Designing a minibinder for a dioxygenase beta subunit

The surface this binder covers is made mostly of two loops, one running into a strand and the other near the C-terminus, with a charged helical patch alongside. It belongs to the beta subunit of an aromatic-ring-hydroxylating dioxygenase from Gammaproteobacteria.

Target sequence: MNQAQAEAFLFREVRLLDQRKFRDWRQLLTDDAIYWVPNGDADGDPQLHCSIVYATPSMVEDRLDRAESPFYWVGDPPIRSVHTVSNVLLERADGDSADIACNRVIYLYRENDQRRDQVLEVLPAQCEYRLQRHGDQWRIAHKKVALLNSDGLVPLLPPII

Starting binder, 63 residues: MEKLHEVDNFEFYLDGDYVVLFNKGYSKDKPQNKVTVEEFLKDPNALQLYYPNGYEKIKERFQ

All structures and binding effects described here come from computer prediction, not from experiment. Each variant is compared with the baseline, the best design up to that point. Swapped residues always belong to the binder.

1. The first variant has phenylalanine in place of Tyr26, tryptophan in place of Asp43, glutamate in place of Gln48 and phenylalanine in place of Tyr51. It scores below the baseline, with no reliable placement on the target. In the baseline, Asp43 forms a salt bridge with target Arg66, and Gln48 hydrogen-bonds to the backbone of target Pro155 and Leu157. Tryptophan has no charge and glutamate lacks the amide donor, so both are suspects, but the four swaps cannot be separated.

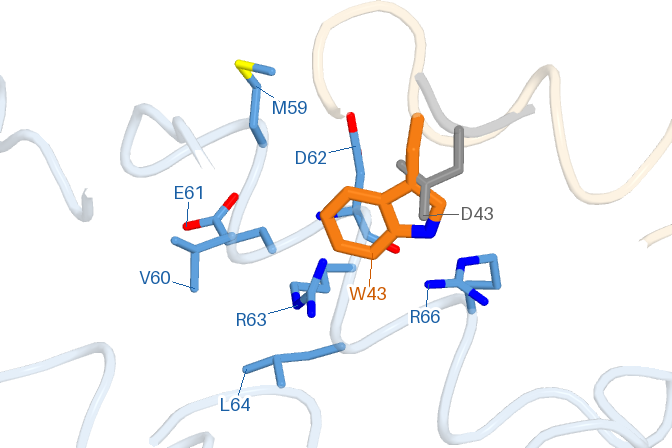
Tryptophan in place of Asp43, overlaid on the baseline pose near target Asp62, Arg63 and Arg66, with the old side chain gray, the new one orange and the target blue. The close-ups each come from a single predicted structure, whose polar contacts are dashed; the description keeps to bonds found in a majority of the models.

2. With aspartate in place of Asn45 and phenylalanine in place of Pro52, the variant scores about level with the baseline. Asp45 gains a salt bridge to target Arg63, while Phe52 gives up the proline's packing against target Gln47, Leu48 and His49. Gain and loss may cancel. Neither swap is kept.

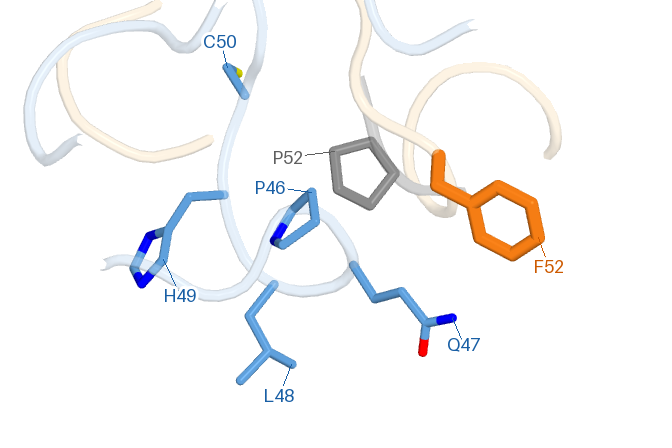
Phenylalanine in place of Pro52, beside target residues Pro46 to Cys50.

3. Threonine in place of Tyr50 makes little difference to the score and is not adopted. The backbone hydrogen bond to target Ser51 survives, as does packing on target Tyr54. The large aromatic ring therefore appears dispensable.

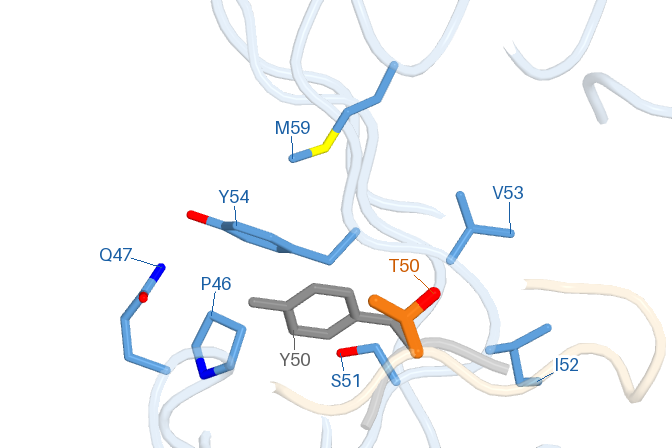
Threonine in place of Tyr50, near target Ser51, Val53 and Tyr54.

4. Isoleucine in place of Phe10 scores above the baseline and is carried forward. The strand's phenylalanine rested on target Asn39 and Cys50, which isoleucine only grazes, but binder Asn9 now hydrogen-bonds to the backbone of target Asp151. The smaller side chain may let its neighbor settle into a better position.

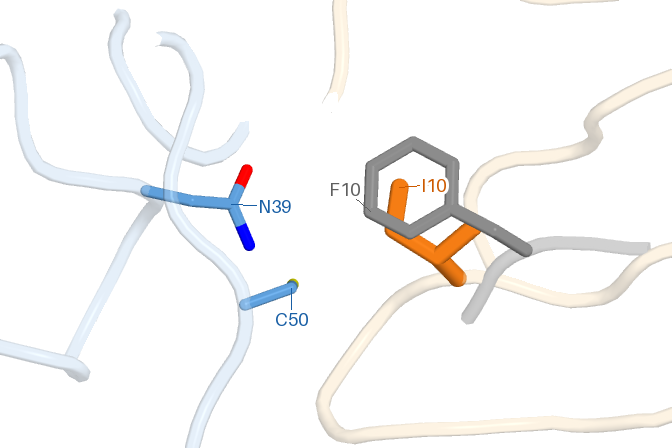
Isoleucine in place of Phe10, with target Asn39 and Cys50.

5. A variant with phenylalanine in place of Leu49 scores below the baseline, and its position on the target becomes uncertain. The leucine sits in a binder loop, against target Cys50. Both side chains are hydrophobic, so the problem is probably the size or shape of the rigid ring.

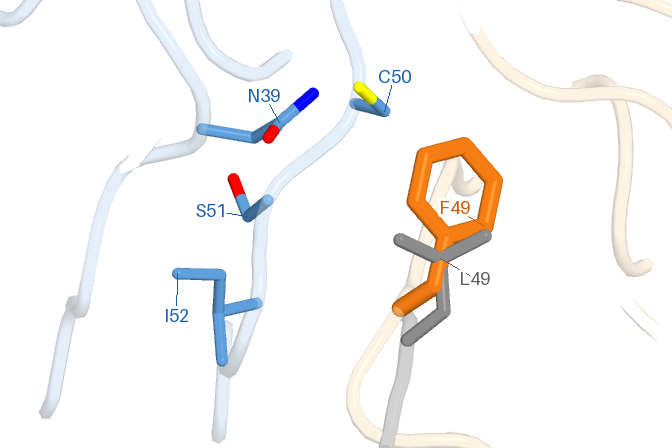
Phenylalanine in place of Leu49, near target Cys50, Ser51 and Ile52.

6. Serine in place of Asp8, together with phenylalanine in place of Tyr50, scores far below the baseline and yields no dependable complex. Asp8 hydrogen-bonds to target His49 and the backbone of target Cys50, which serine may be too short to reach. Phenylalanine removes the hydroxyl from a residue lying along target Ser51, Val53 and Tyr54. Either swap could be responsible.

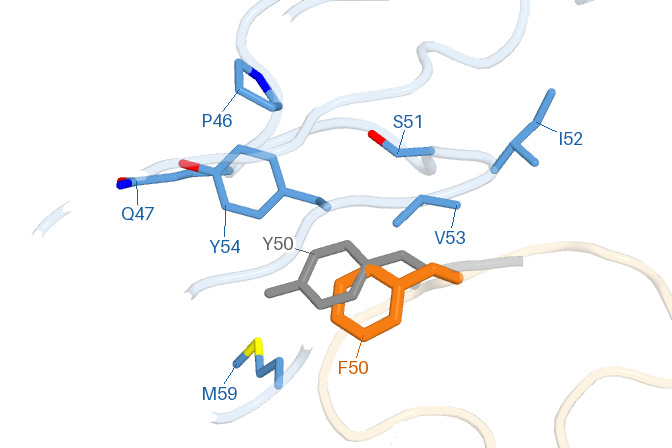
Phenylalanine in place of Tyr50, near target Ser51, Val53 and Tyr54.

7. Glutamine in place of Asp8 scores above the baseline and joins the design. This loop residue loses its hydrogen bond to target His49, keeps the one to the Cys50 backbone and adds another to the backbone of target Asn39. A longer side chain that can both donate and accept plausibly bridges the two points.

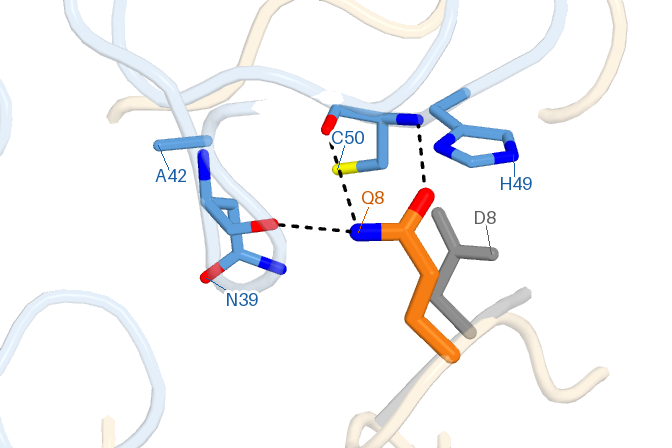
Glutamine in place of Asp8, with target Asn39, His49 and Cys50.

8. Next come phenylalanine in place of Ile10 and arginine in place of Asn23, and the pair scores far below the baseline. Phe10 packs on target Asn39 and Cys50 again, and Arg23 adds hydrogen bonds to target Asn39 and the Gly152 backbone. However, binder Gln8 and Asn9 both lose their bonds to Asn39, and Asn9 also releases target Asp151. Crowding around Asn39 is a possible cause.

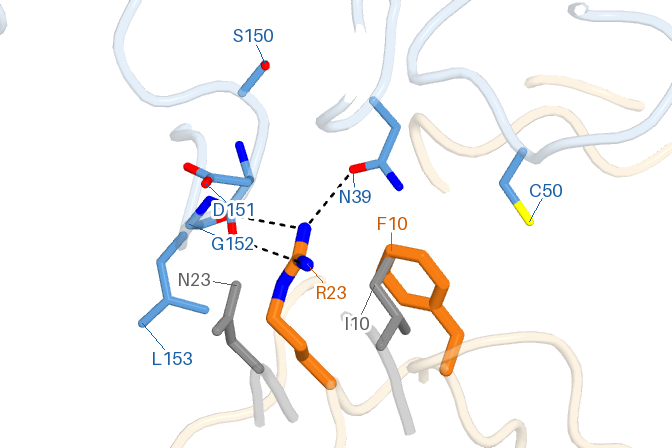
Arginine in place of Asn23 and phenylalanine in place of Ile10, with target Asn39, Cys50, Asp151 and Gly152.

9. Combining aspartate in place of Gln8 with leucine in place of Gln32 gives a score far below the baseline and no trustworthy pose. The first swap undoes the gain of variant 7. The second changes a strand residue that lies on target Leu153, and its own effect cannot be read from this pair.

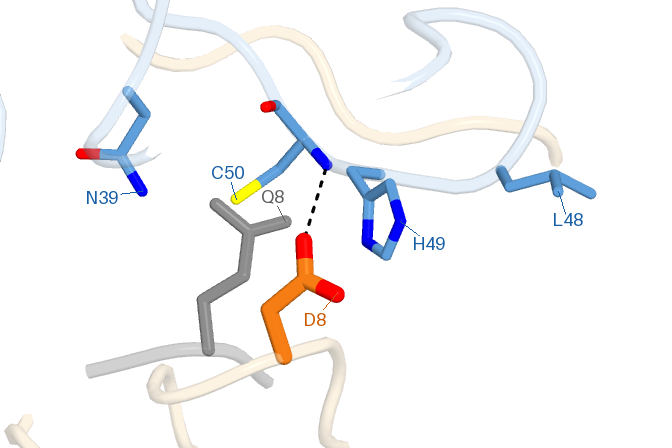
Aspartate in place of Gln8, near target Asn39, His49 and Cys50.

10. On its own, arginine in place of Asn23 scores above the baseline and is retained. Asparagine bonded only to the backbone of target Asp151. Arginine, with its long reach and multiple donors, hydrogen-bonds from the same strand position to target Asn39 and the backbone of Ser150 and Gly152, and packs on Asp151 and Gly152. Variant 8 differs only in having Phe10, so that ring is costly in this setting.

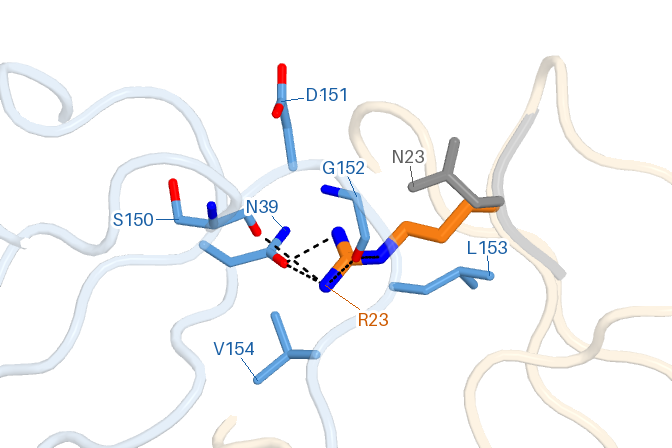
Arginine in place of Asn23, with target Asn39 and Ser150 to Val154.

11. This variant carries aspartate in place of Gln8, phenylalanine in place of Ile10, arginine in place of Asn45 and methionine in place of Tyr51. It scores above the baseline, and all four swaps go forward. Asp8 regains target His49, Phe10 rests on target Asn39 and Cys50, and Met51 packs on Cys50 as the tyrosine did. Arg45 forms a new salt bridge with target Asp62, despite the like charge of target Arg66 nearby. No single swap can take the credit, but two earlier gains are reversed here, a reminder that context matters: Phe10 may fit better beside aspartate than beside glutamine.

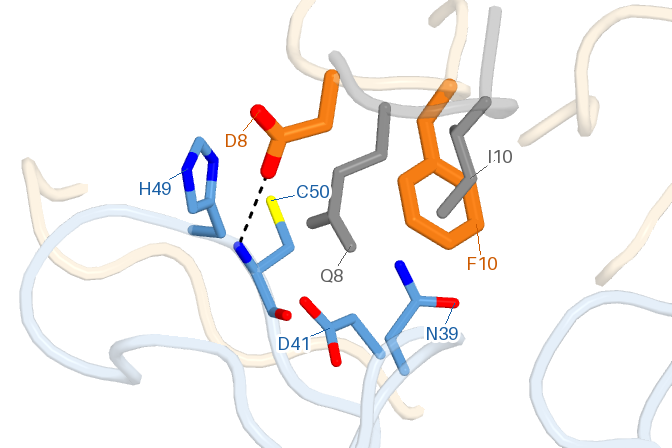
Aspartate in place of Gln8 and phenylalanine in place of Ile10, with target Asn39, His49 and Cys50.

12. Lysine in place of Glu56 scores far below the baseline. Neither side chain makes a lasting contact with the target from this binder helix, so direct contacts do not explain the drop. The charge reversal may act indirectly, since binder Lys30, Gln32 and Gln48 lose contacts with target Leu153, Val154 and Ile52, respectively.

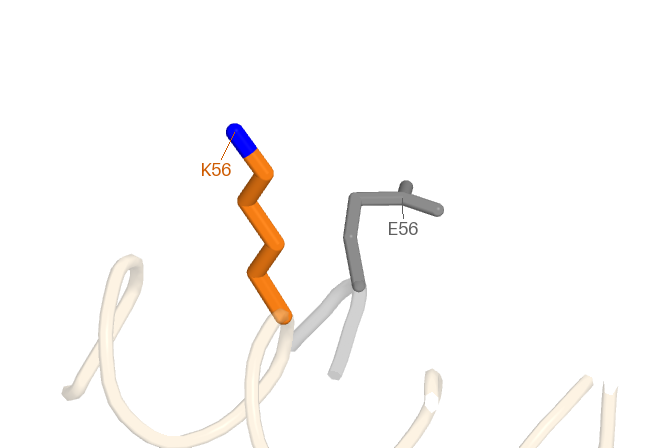
Lysine in place of Glu56, with no target residue close enough to draw.

13. With isoleucine in place of Val19 and leucine in place of Gln32, the score rises above the baseline, and both swaps stay. Position 19 remains clear of the target. Position 32 trades a hydrogen bond to the backbone of target Val154 for packing on target Leu153. Leucine against leucine is a natural hydrophobic match, though Ile19 could also help from within the binder.

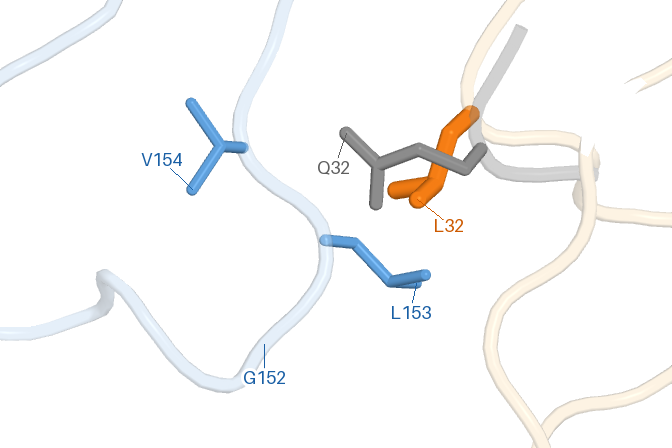
Leucine in place of Gln32, with target Gly152, Leu153 and Val154.

14. Lysine in place of Ala46, paired with leucine in place of Pro52, scores far below the baseline, leaving the pose in doubt. Ala46 lies at the edge of target Arg66, where lysine could be repelled. Pro52 nestles against target Gln47 through Cys50 and probably stiffens its own loop. Since phenylalanine there was tolerated in variant 2, the loss of proline is not clearly to blame.

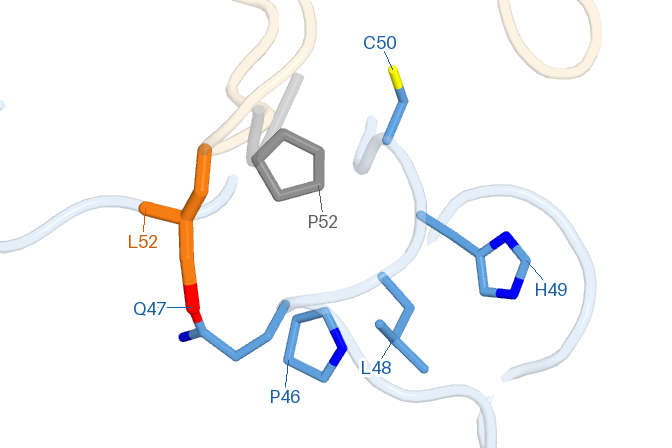
Leucine in place of Pro52, beside target residues Pro46 to Cys50.

15. Arginine in place of Leu49 scores far below the baseline, and the model finds no convincing way to dock it. A long, charged side chain replaces a compact hydrophobic one against target Cys50. Together with variant 5, this suggests a snug site with little room for anything bigger than leucine.

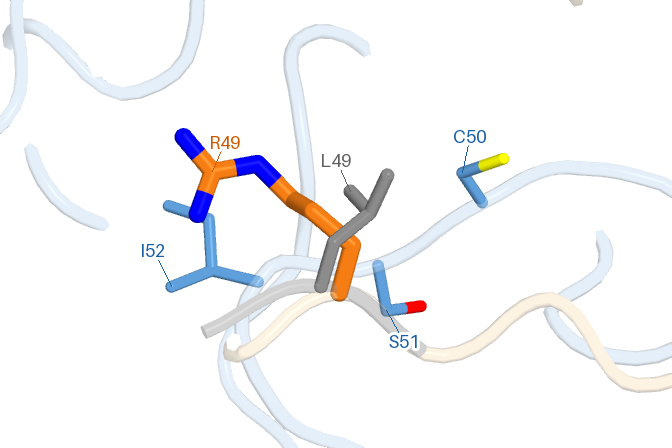
Arginine in place of Leu49, overlaid on the baseline pose near target Cys50, Ser51 and Ile52.

16. Here the binder has isoleucine in place of Val7, leucine in place of Arg23, valine in place of Leu32 and phenylalanine in place of Arg45. The score falls far below the baseline. Ile7 still packs on target Cys50, but Leu23 makes none of the arginine's hydrogen bonds, Val32 scarcely reaches target Leu153, and Phe45 cannot pair with target Asp62. Binder Gln48 also loses its bonds to the target backbone. The lost polar contacts are a likely cause, although no swap is isolated.

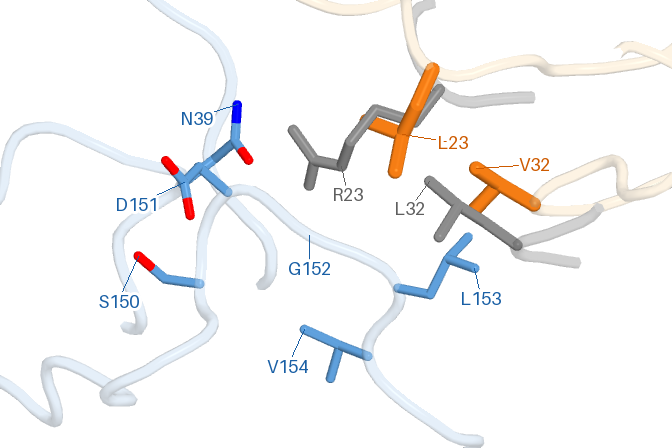
Leucine in place of Arg23 and valine in place of Leu32, with target Asn39 and Ser150 to Val154.

17. A variant with methionine in place of Tyr50 scores far below the baseline. It keeps the backbone hydrogen bond to target Ser51 and the packing on target Ser51 and Tyr54, so the contacts offer no explanation.

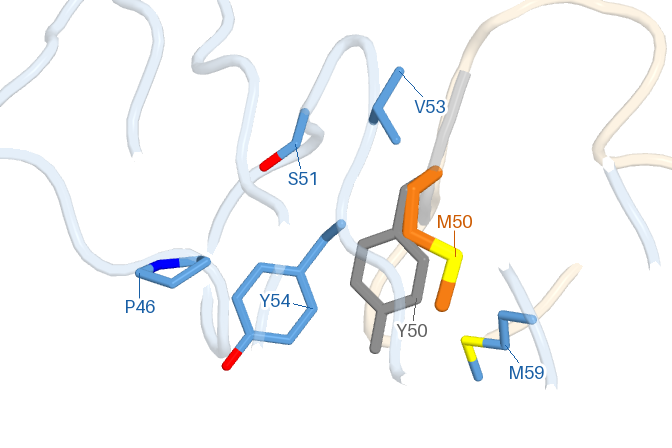
Methionine in place of Tyr50, near target Ser51, Val53 and Tyr54.

18. Asparagine in place of Tyr50 scores roughly even with the baseline and is not kept. Its contacts with target Ser51 and Tyr54 are unchanged. Tyrosine, threonine and asparagine all carry a polar group, whereas methionine and phenylalanine, both seen in lower-scoring variants, are nonpolar. Polarity may thus matter more than size here, though phenylalanine was never tried alone.

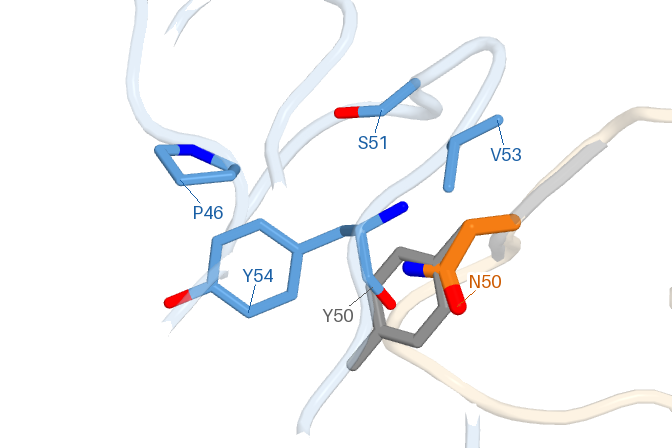
Asparagine in place of Tyr50, near target Ser51, Val53 and Tyr54.

The best design overall is variant 13, which scores far above the start and has a confidently predicted interface. Its net changes are Ile19, Arg23, Leu32, Arg45 and Met51.

Final binder: MEKLHEVDNFEFYLDGDYIVLFRKGYSKDKPLNKVTVEEFLKDPRALQLYMPNGYEKIKERFQ

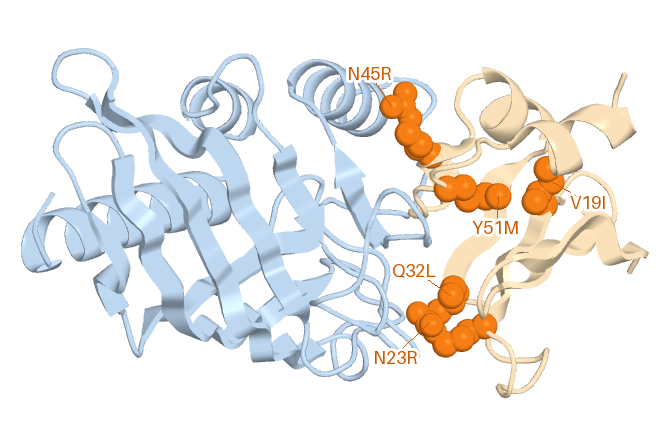
The whole final complex, with the target pale blue, the binder pale orange and the side chains that differ from the start as orange spheres.

The predictions favor a binder that surrounds target Cys50 with nonpolar side chains, here Val7, Phe10, Leu49, Met51 and Pro52, and pairs its own backbone at position 50 with target Ser51. That position appears to prefer a side chain with a polar group. Position 8 suits a hydrogen-bonding residue chosen together with position 10: glutamine with isoleucine, or aspartate with phenylalanine in the final setting.

On the target's C-terminal loop, the predictions favor arginine at binder position 23 to engage the backbone of Ser150 through Gly152, along with target Asn39. The best design also covers target Leu153 with Tyr26, Lys30 and Leu32, and holds the backbone of target Pro155 and Leu157 with Gln48. At the helical patch, binder Asp43 pairs with target Arg66, and binder Arg45 with target Asp62.

The predictions argue against phenylalanine or arginine at binder position 49, methionine at 50 and lysine at 56. Less certainly, they discourage combining Phe10 with Gln8 and Arg23, and replacing the charged residues at 23, 43 and 45 with hydrophobic ones.